The target is D,D-heptose 1,7-bisphosphate phosphatase from Boudabousia.

Target sequence: MTTSEPAQGAKPILFVDRDGTLITEPADYVVDSFEKLHFLPHVITSLWQLQNAGWELIIVTNQDGLGDRYSWENFNGPHELMLDIFASQGVTFREVLIDTTYAREGKATRKPGTALVDHLRRDPNIDWNRSAMVGDRMSDAEFGHNLGIGAFVLSSPDPQLNCGTWTWPAITQHLLAGNPIPQQ

Starting minibinder: MSIIERLRSYLESGKMSEKEAEAFISNFEEAVESDDLGGESAELVKALRVVLALFRRRNRRRR

Co-folded model of the target and the binder:
Amino acid sequence: MTTSEPAQGAKPILFVDRDGTLITEPADYVVDSFEKLHFLPHVITSLWQLQNAGWELIIVTNQDGLGDRYSWENFNGPHELMLDIFASQGVTFREVLIDTTYAREGKATRKPGTALVDHLRRDPNIDWNRSAMVGDRMSDAEFGHNLGIGAFVLSSPDPQLNCGTWTWPAITQHLLAGNPIPQQ
Amino acid sequence: MSIIERLRSYLESGKMSEKEAEAFISNFEEAVESDDLGGESAELVKALRVVLALFRRRNRRRR
């Protein structure tokens, strides 16, 4: 937990996973074609409300084997279209941070490691006390813990994930009300 | 780039098939409905369907 006071006008960051969080995760775990692009219920309006309330949005996504087992070309099409759809609805992401490594490589850039956000850790313009991680896996909650912020884990229809009870509307109301962010 | 321009570009380049475009537009329409995004977004869905319809018509004429 950070004990330093943020700079005046500092903004909270909502870090978000992509697959299973913004868009659904397909059965084969890669969104590498356009028909696989589906938004989670209420995610668009929820992010719009949070952004309008002063939250900055950053995507942090693990894309195991991108550039190896599936191509950048096939990833970029749906990914760019996803960002364009959010933008058409007034939702913009400050940064999109992608780890492409396999879990077996043990890289600190892969969640729950936090190296992808090292450039932000001592930024006085970030209100870390109000910042949070949203994801659909326990590794997202652990990422939040490792970064010193709370996390929300979304409910999933996949019983194998078995880790979260949150929905986008519930997260949004919780944050807008100023309630304490869940800790791992 | 607007999503209208992007869809048109992807169709013209062959990066997105007509079948993929149909599925994508239907998926986006589901999001517009579930999030109750309003009339401007519903008009965007209609515009995307027009882009696909015009592309399909031009492709038939070229063949």
């Amino acid at each position: 937990m950070t004990t330093s006071e943020p700079a005046q006008g500092a903004k909270p960051i909502l870090f978000v996973d992509r697959d299973g969080t913004l868009i659904t995760e397909p059965a084969d775990y890669v969104v590498d074609s356009f028909e696989k692009l589906h938004f989670l219920p209420h995610v668009i309006t929820s992010l719009w409300q949070l952004q309008n309330a002063g939250w900055e949005l950053i995507i942090v996504t693990n894309q195991d084997g991108l550039g190896d087992r599936y191509s950048w070309e096939n990833f970029n099409g749906p990914h760019e279209l996803m960002l364009d759809i959010f933008a058409s609805q007034g939702v913009t992401f400050r940064e999109v941070l992608i780890d492409t490594t396999y879990a077996r490589e043990g890289k600190a850039t892969r969640k729950p490691g936090t190296a992808l956000v090292d450039h932000l850790r001592r930024d006085p313009n970030i209100d870390w006390n109000r910042s949070a991680m949203v994801g659909d896996r326990m590794s997202d909650a652990e990422f939040g813990h490792n970064l010193g912020i709370g996390a929300f884990v979304l409910s999933s229809p996949d019983p194998q994930l078995n880790c979260g009870t949150w929905t986008w509307p519930a997260i949004t109301q919780h944050l807008l009300a100023g309630n304490p962010i869940p800790q791992q | 780039m607007s999503i209208i321009e992007r869809l048109r570009s992807y169709l013209e380049s062959g990066k997105m098939s007509e079948k993929e475009a149909e599925a994508f537009i239907s998926n986006f329409e589901e999001a517009v409905e579930s999030d109750d995004l309003g009339g401007e977004s519903a008009e965007l869905v209609k515009a995307l369907r027009v882009v696909l319809a015009l592309f399909r018509r031009r492709n038939r004429r070229r063949r």

Nothing here was measured: every structure and every effect on binding is a computed prediction.

Assuming a design with R to L at position 6 and N to Q at position 27 were built, would it outbind the starting binder? Probably not; it is predicted to fall far short. In the binder's first helix, R6 forms salt bridges with target E80 and D84, whereas uncharged leucine only rests against D84. In the second helix, N27 hydrogen-bonds to target H38 and the backbone of target E35 and L37. The longer glutamine keeps H38 but loses the backbone bonds. Either mutation could be responsible.

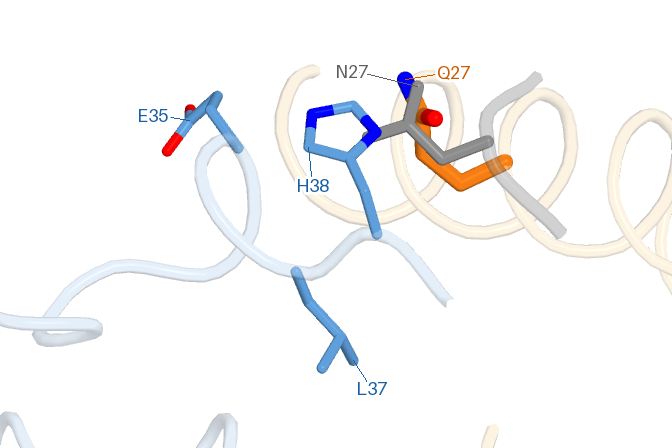
N to Q at position 27 beside target E35, L37 and H38, with the old side chain gray, the new one orange and target residues blue. Only one of the repeated predictions is pictured each time, with dashes for its possible hydrogen bonds; the text counts only contacts that most of the models share.

What follows for target engagement from I to V at position 4 and L to D at position 37? Probably much weaker engagement. Position 4, in the first helix, makes no lasting contact either way. The binder's loop residue L37 lies against target I44 and Q89, and aspartate holds neither. Putting a charge beside a hydrophobic side chain is the likelier cause, though the mutations are not separated.

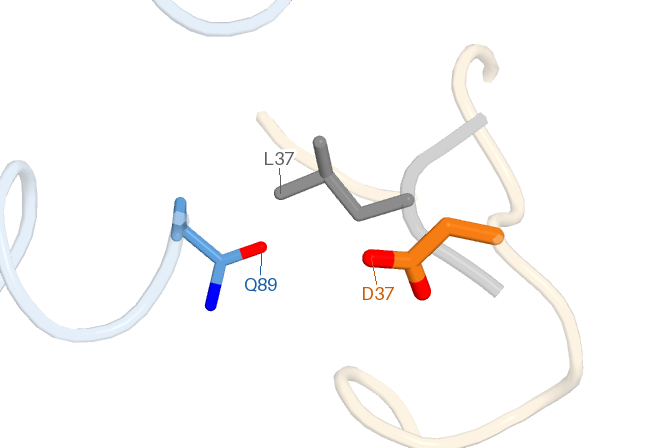
L to D at position 37 near target Q89, with the old binder overlaid on the new pose.

Would ordering E to D at position 20 give a better binder than the incumbent, the best design so far? No, the prediction is a worse one. Both second-helix side chains touch target F34 and sit near the like charge of target E35. The contacts do not explain the drop.

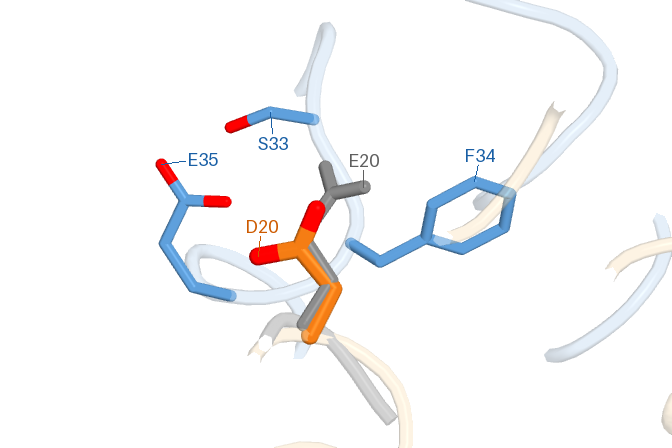
E to D at position 20, with target S33, F34 and E35.

What does E to T at position 20 do to binding? It is predicted to weaken it greatly. Threonine removes the like charge, keeps target F34 and even hydrogen-bonds to target E35. However, binder A23 and N27 lose their contacts with that glutamate, and binder Y10 loses its hydrogen bond to target E80. Since aspartate also fares poorly, this position may need a longer side chain.

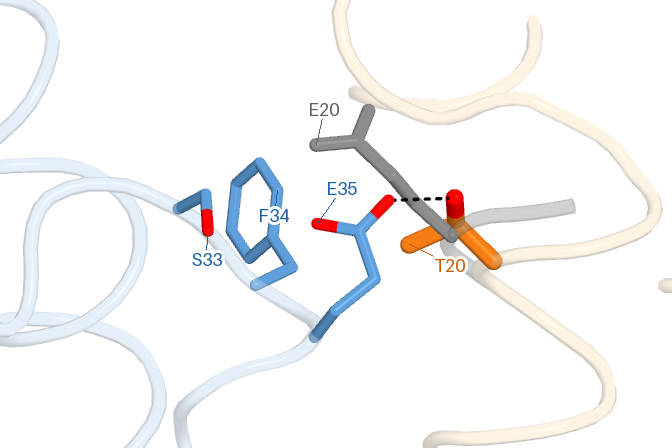
E to T at position 20, with target S33, F34 and E35.

Is the binder improved by K to M at position 15 and L to S at position 44? It appears not; predicted binding worsens sharply. The binder's loop residue K15 leans on target F34, while methionine only grazes F34 and G77. In the third helix, L44 brushes target S88 and Q89, and serine makes no lasting contact. Losing leucine might also loosen the binder's fold, but neither mutation can be singled out.

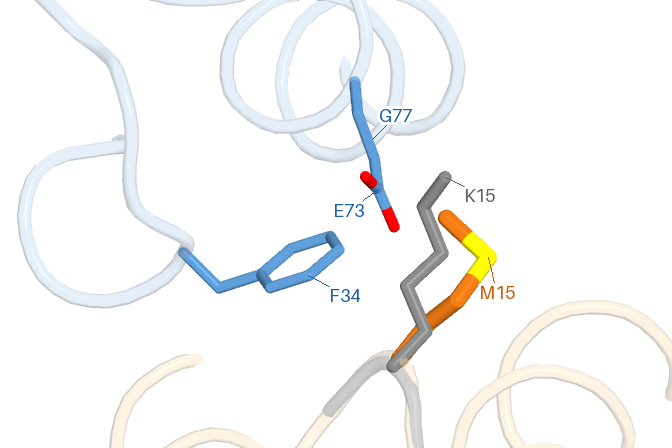
K to M at position 15, with target F34, E73 and G77.

Do E to M at position 20 and S to K at position 41 help, hurt or make no difference? They are predicted to hurt badly. The incumbent's E20 touches target F34, and its S41, in the third helix, hydrogen-bonds to target Q89. The mutant cannot be placed reliably on the target, so there are no new contacts to explain the result.

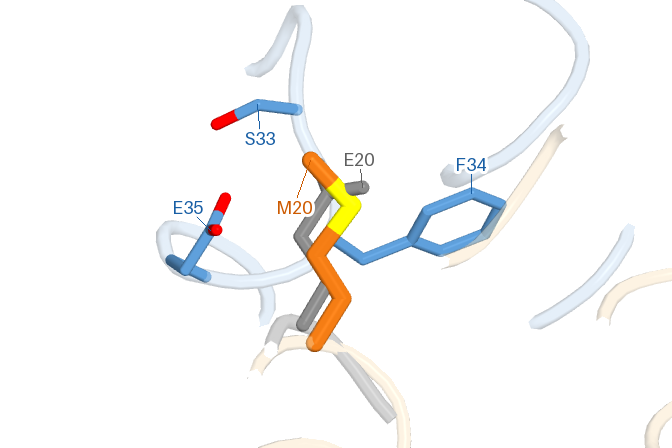
E to M at position 20, with target S33, F34 and E35.

If a design with K to Q at position 15 and S to T at position 34 were built, would it beat the incumbent at binding? Most likely, yes, according to the prediction. Glutamine retains lysine's contact with target F34. In the second helix, threonine keeps the backbone hydrogen bond to target H42 and adds contact with target P41, plausibly through its extra methyl group. Binder Y10 loses its bond to target E80. The credit cannot be divided, and both mutations pass into the new incumbent.

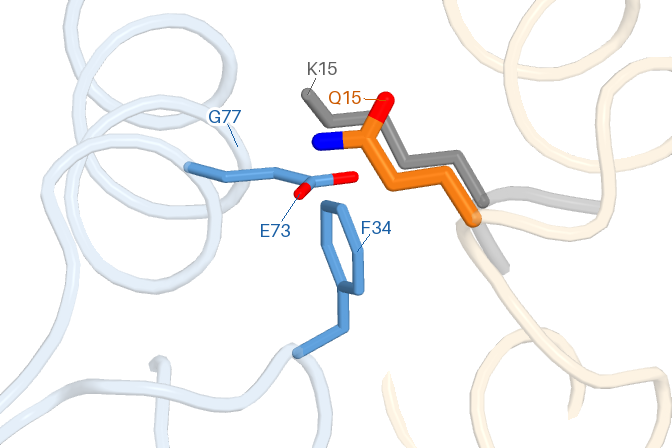
K to Q at position 15, with target F34, E73 and G77.

How does target engagement respond to R to Y at position 6? It is expected to weaken. The incumbent's arginine lies against target L81 and D84 and forms a salt bridge with D84. Tyrosine merely touches D84, and binder Q15 loses target F34. As with leucine, the result suggests that this acidic patch prefers a positive partner.

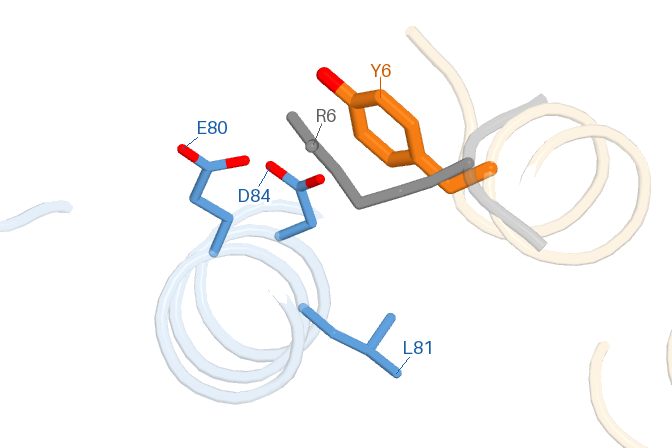
R to Y at position 6, with target E80, L81 and D84.

Would ordering Q to H at position 15 and N to Y at position 27 yield a better binder? No, a far worse one is predicted. Histidine keeps target F34 and adds E73. Tyrosine still touches target H38 but makes none of asparagine's hydrogen bonds, and binder R6 loses its packing against target L81 and D84. A bulky ring probably cannot replace a small amide against the target backbone, although histidine may share the blame.

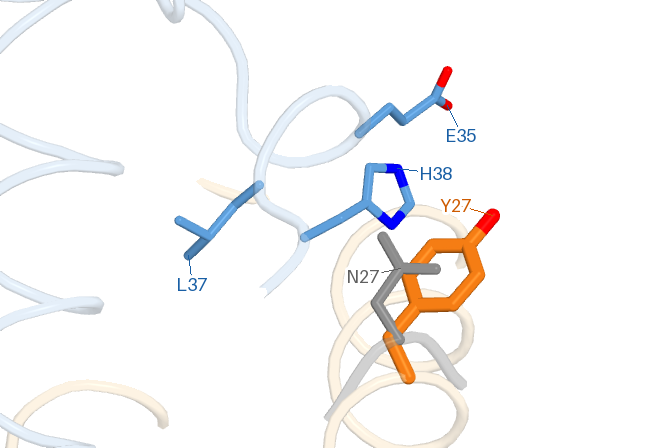
N to Y at position 27, with target E35, L37 and H38.

What does D to S at position 35 do to binding? It greatly weakens it in the model. From the binder's second helix, D35 hydrogen-bonds to the backbone of target H42, V43, I44 and T45. That stretch begins a helix, where exposed backbone NH groups welcome a carboxylate. Short, neutral serine retains bonds only to H42 and T45, and binder I3, Q15 and N27 lose contacts too.

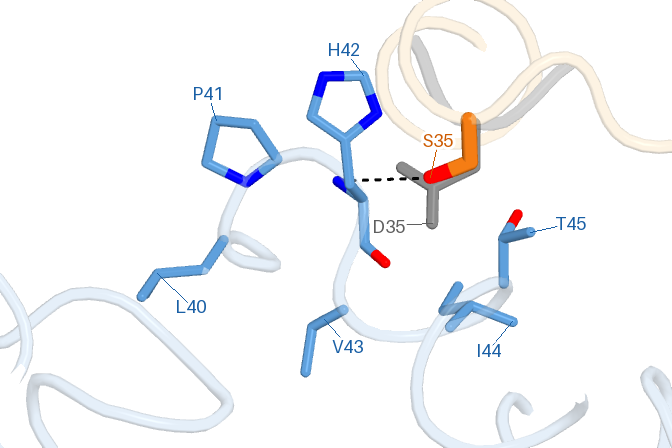
D to S at position 35, with target L40 through T45.

Does D to E at position 35 improve the binder? It appears not; predicted binding barely changes. Glutamate preserves the backbone bonds to target H42 through T45 and adds a hydrogen bond to T45, while binder T34 loses its bond to target H42. Set beside serine, this suggests that the carboxylate matters more than its exact reach. The incumbent keeps D35.

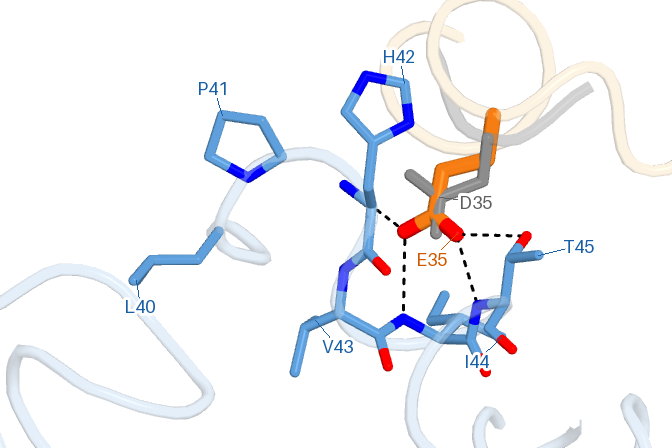
D to E at position 35, with target L40 through T45.

How does I to A at position 3 rate: helpful, harmful or neutral? Helpful, the model predicts. Isoleucine in the first helix touches target D84 and I85, while alanine touches only D84. Binder Q15 gains a hydrogen bond to the backbone of target E73, though binder T34 and D35 lose bonds to target H42 and V43, respectively. Less bulk may let the helix settle more comfortably. This design becomes the incumbent.

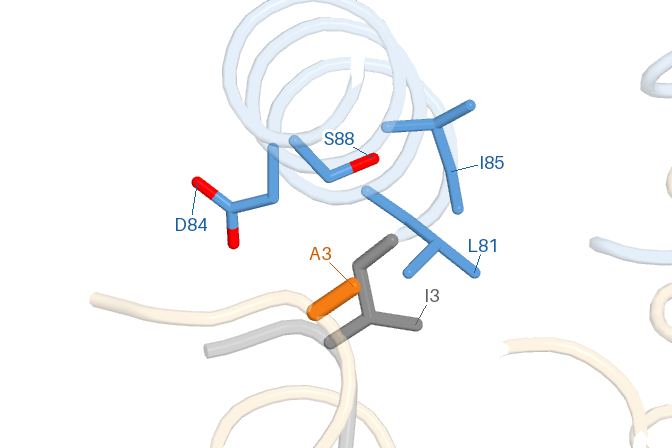
I to A at position 3, with target L81, D84, I85 and S88.

Assuming A to M at position 3 were built, would it outbind the incumbent? Probably not; it is predicted to fall short. Methionine regains target I85, but binder Y10 and Q15 lose their hydrogen bonds to the backbone of target G77 and E73. Both larger side chains reach I85 and both trail alanine, so bulk here may cost better contacts elsewhere.

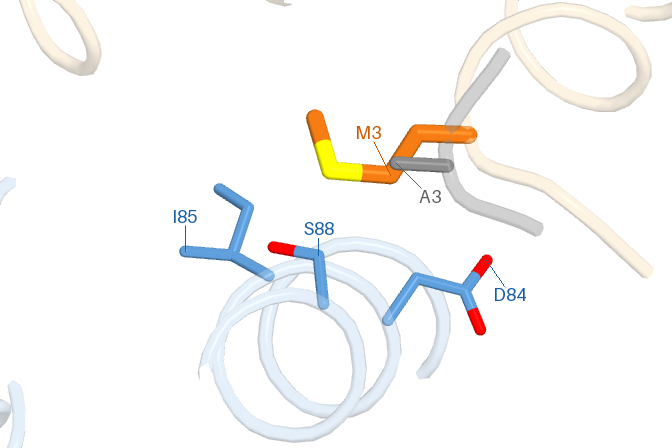
A to M at position 3, with target D84, I85 and S88.

What follows for target engagement from E to A at position 40? Probably no real change. Neither side chain at this third-helix position makes lasting contact with the target, which fits the even prediction. The incumbent keeps E40.

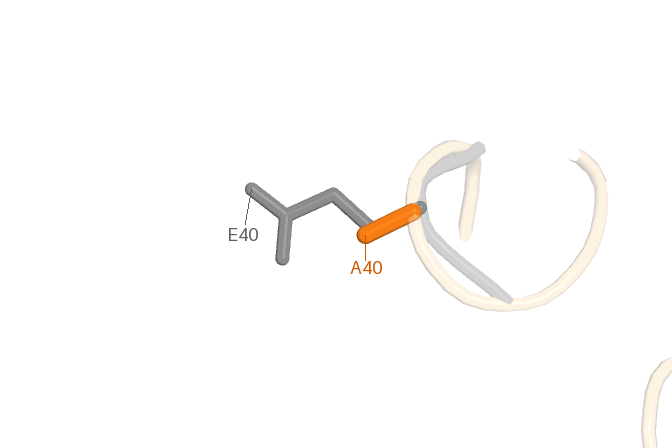
E to A at position 40, with no target residue close enough to draw.

Would ordering F to L at position 24 with E to A at position 40 give a better binder? No, a worse one is expected. In the second helix, F24 sits against hydrophobic target L37, L81 and I85. Leucine picks up target F34 but gives up I85, and binder L37 loses target Q89. Position 40 still makes no contact, and that mutation is neutral alone, so the loss probably comes from leucine filling this surface less well than the aromatic ring.

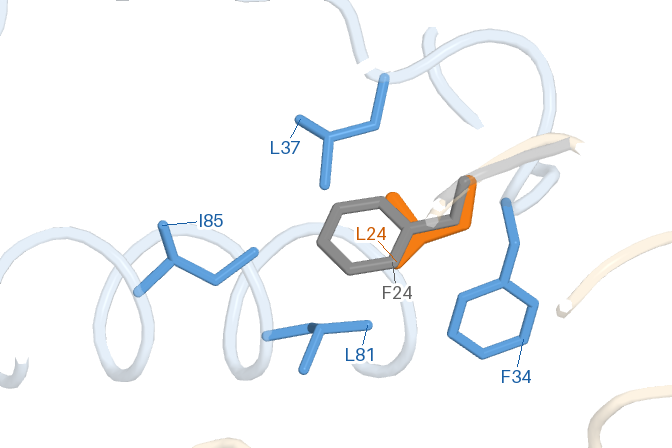
F to L at position 24, with target F34, L37, L81 and I85.

The best design overall carries I to A at position 3, K to Q at position 15 and S to T at position 34. It is predicted to bind far better than the start, with a confidently modelled interface.

Final sequence: MSAIERLRSYLESGQMSEKEAEAFISNFEEAVETDDLGGESAELVKALRVVLALFRRRNRRRR

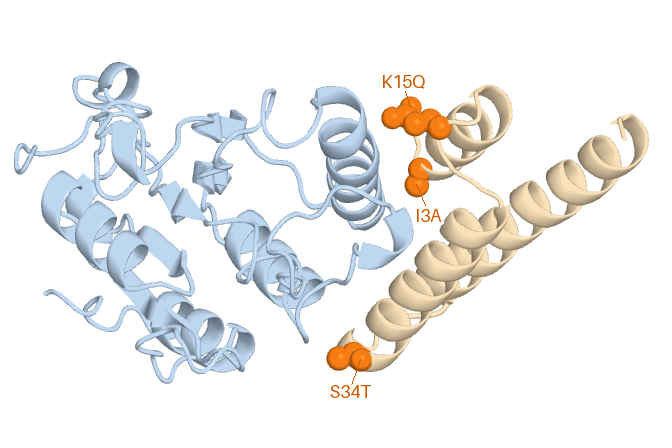
The final complex, with the target pale blue, the binder pale orange and side chains that differ from the start as orange spheres.

The predictions favor a binder that combines hydrophobic cover with hydrogen bonds to the target's backbone. They favor aspartate or glutamate at binder position 35 for the helix beginning near target H42, and arginine at 6 for target E80 and D84. Phenylalanine at 24 suits target L37, L81 and I85, while position 3 does best with small alanine. Binder Y10, Q15, M16 and E20 gather around target F34, and E20 outperforms shorter replacements despite the nearby like charge.

On the less certain evidence of paired mutations, the predictions also favor Q15 with T34, asparagine at 27 for the backbone of target E35 and L37, leucine at 37 for target I44, and serine at 41 for target Q89. They disfavor removing the charge at 6 or 35, adding bulk at 3 or 27, shrinking 20 or 24, and placing an acid at 37.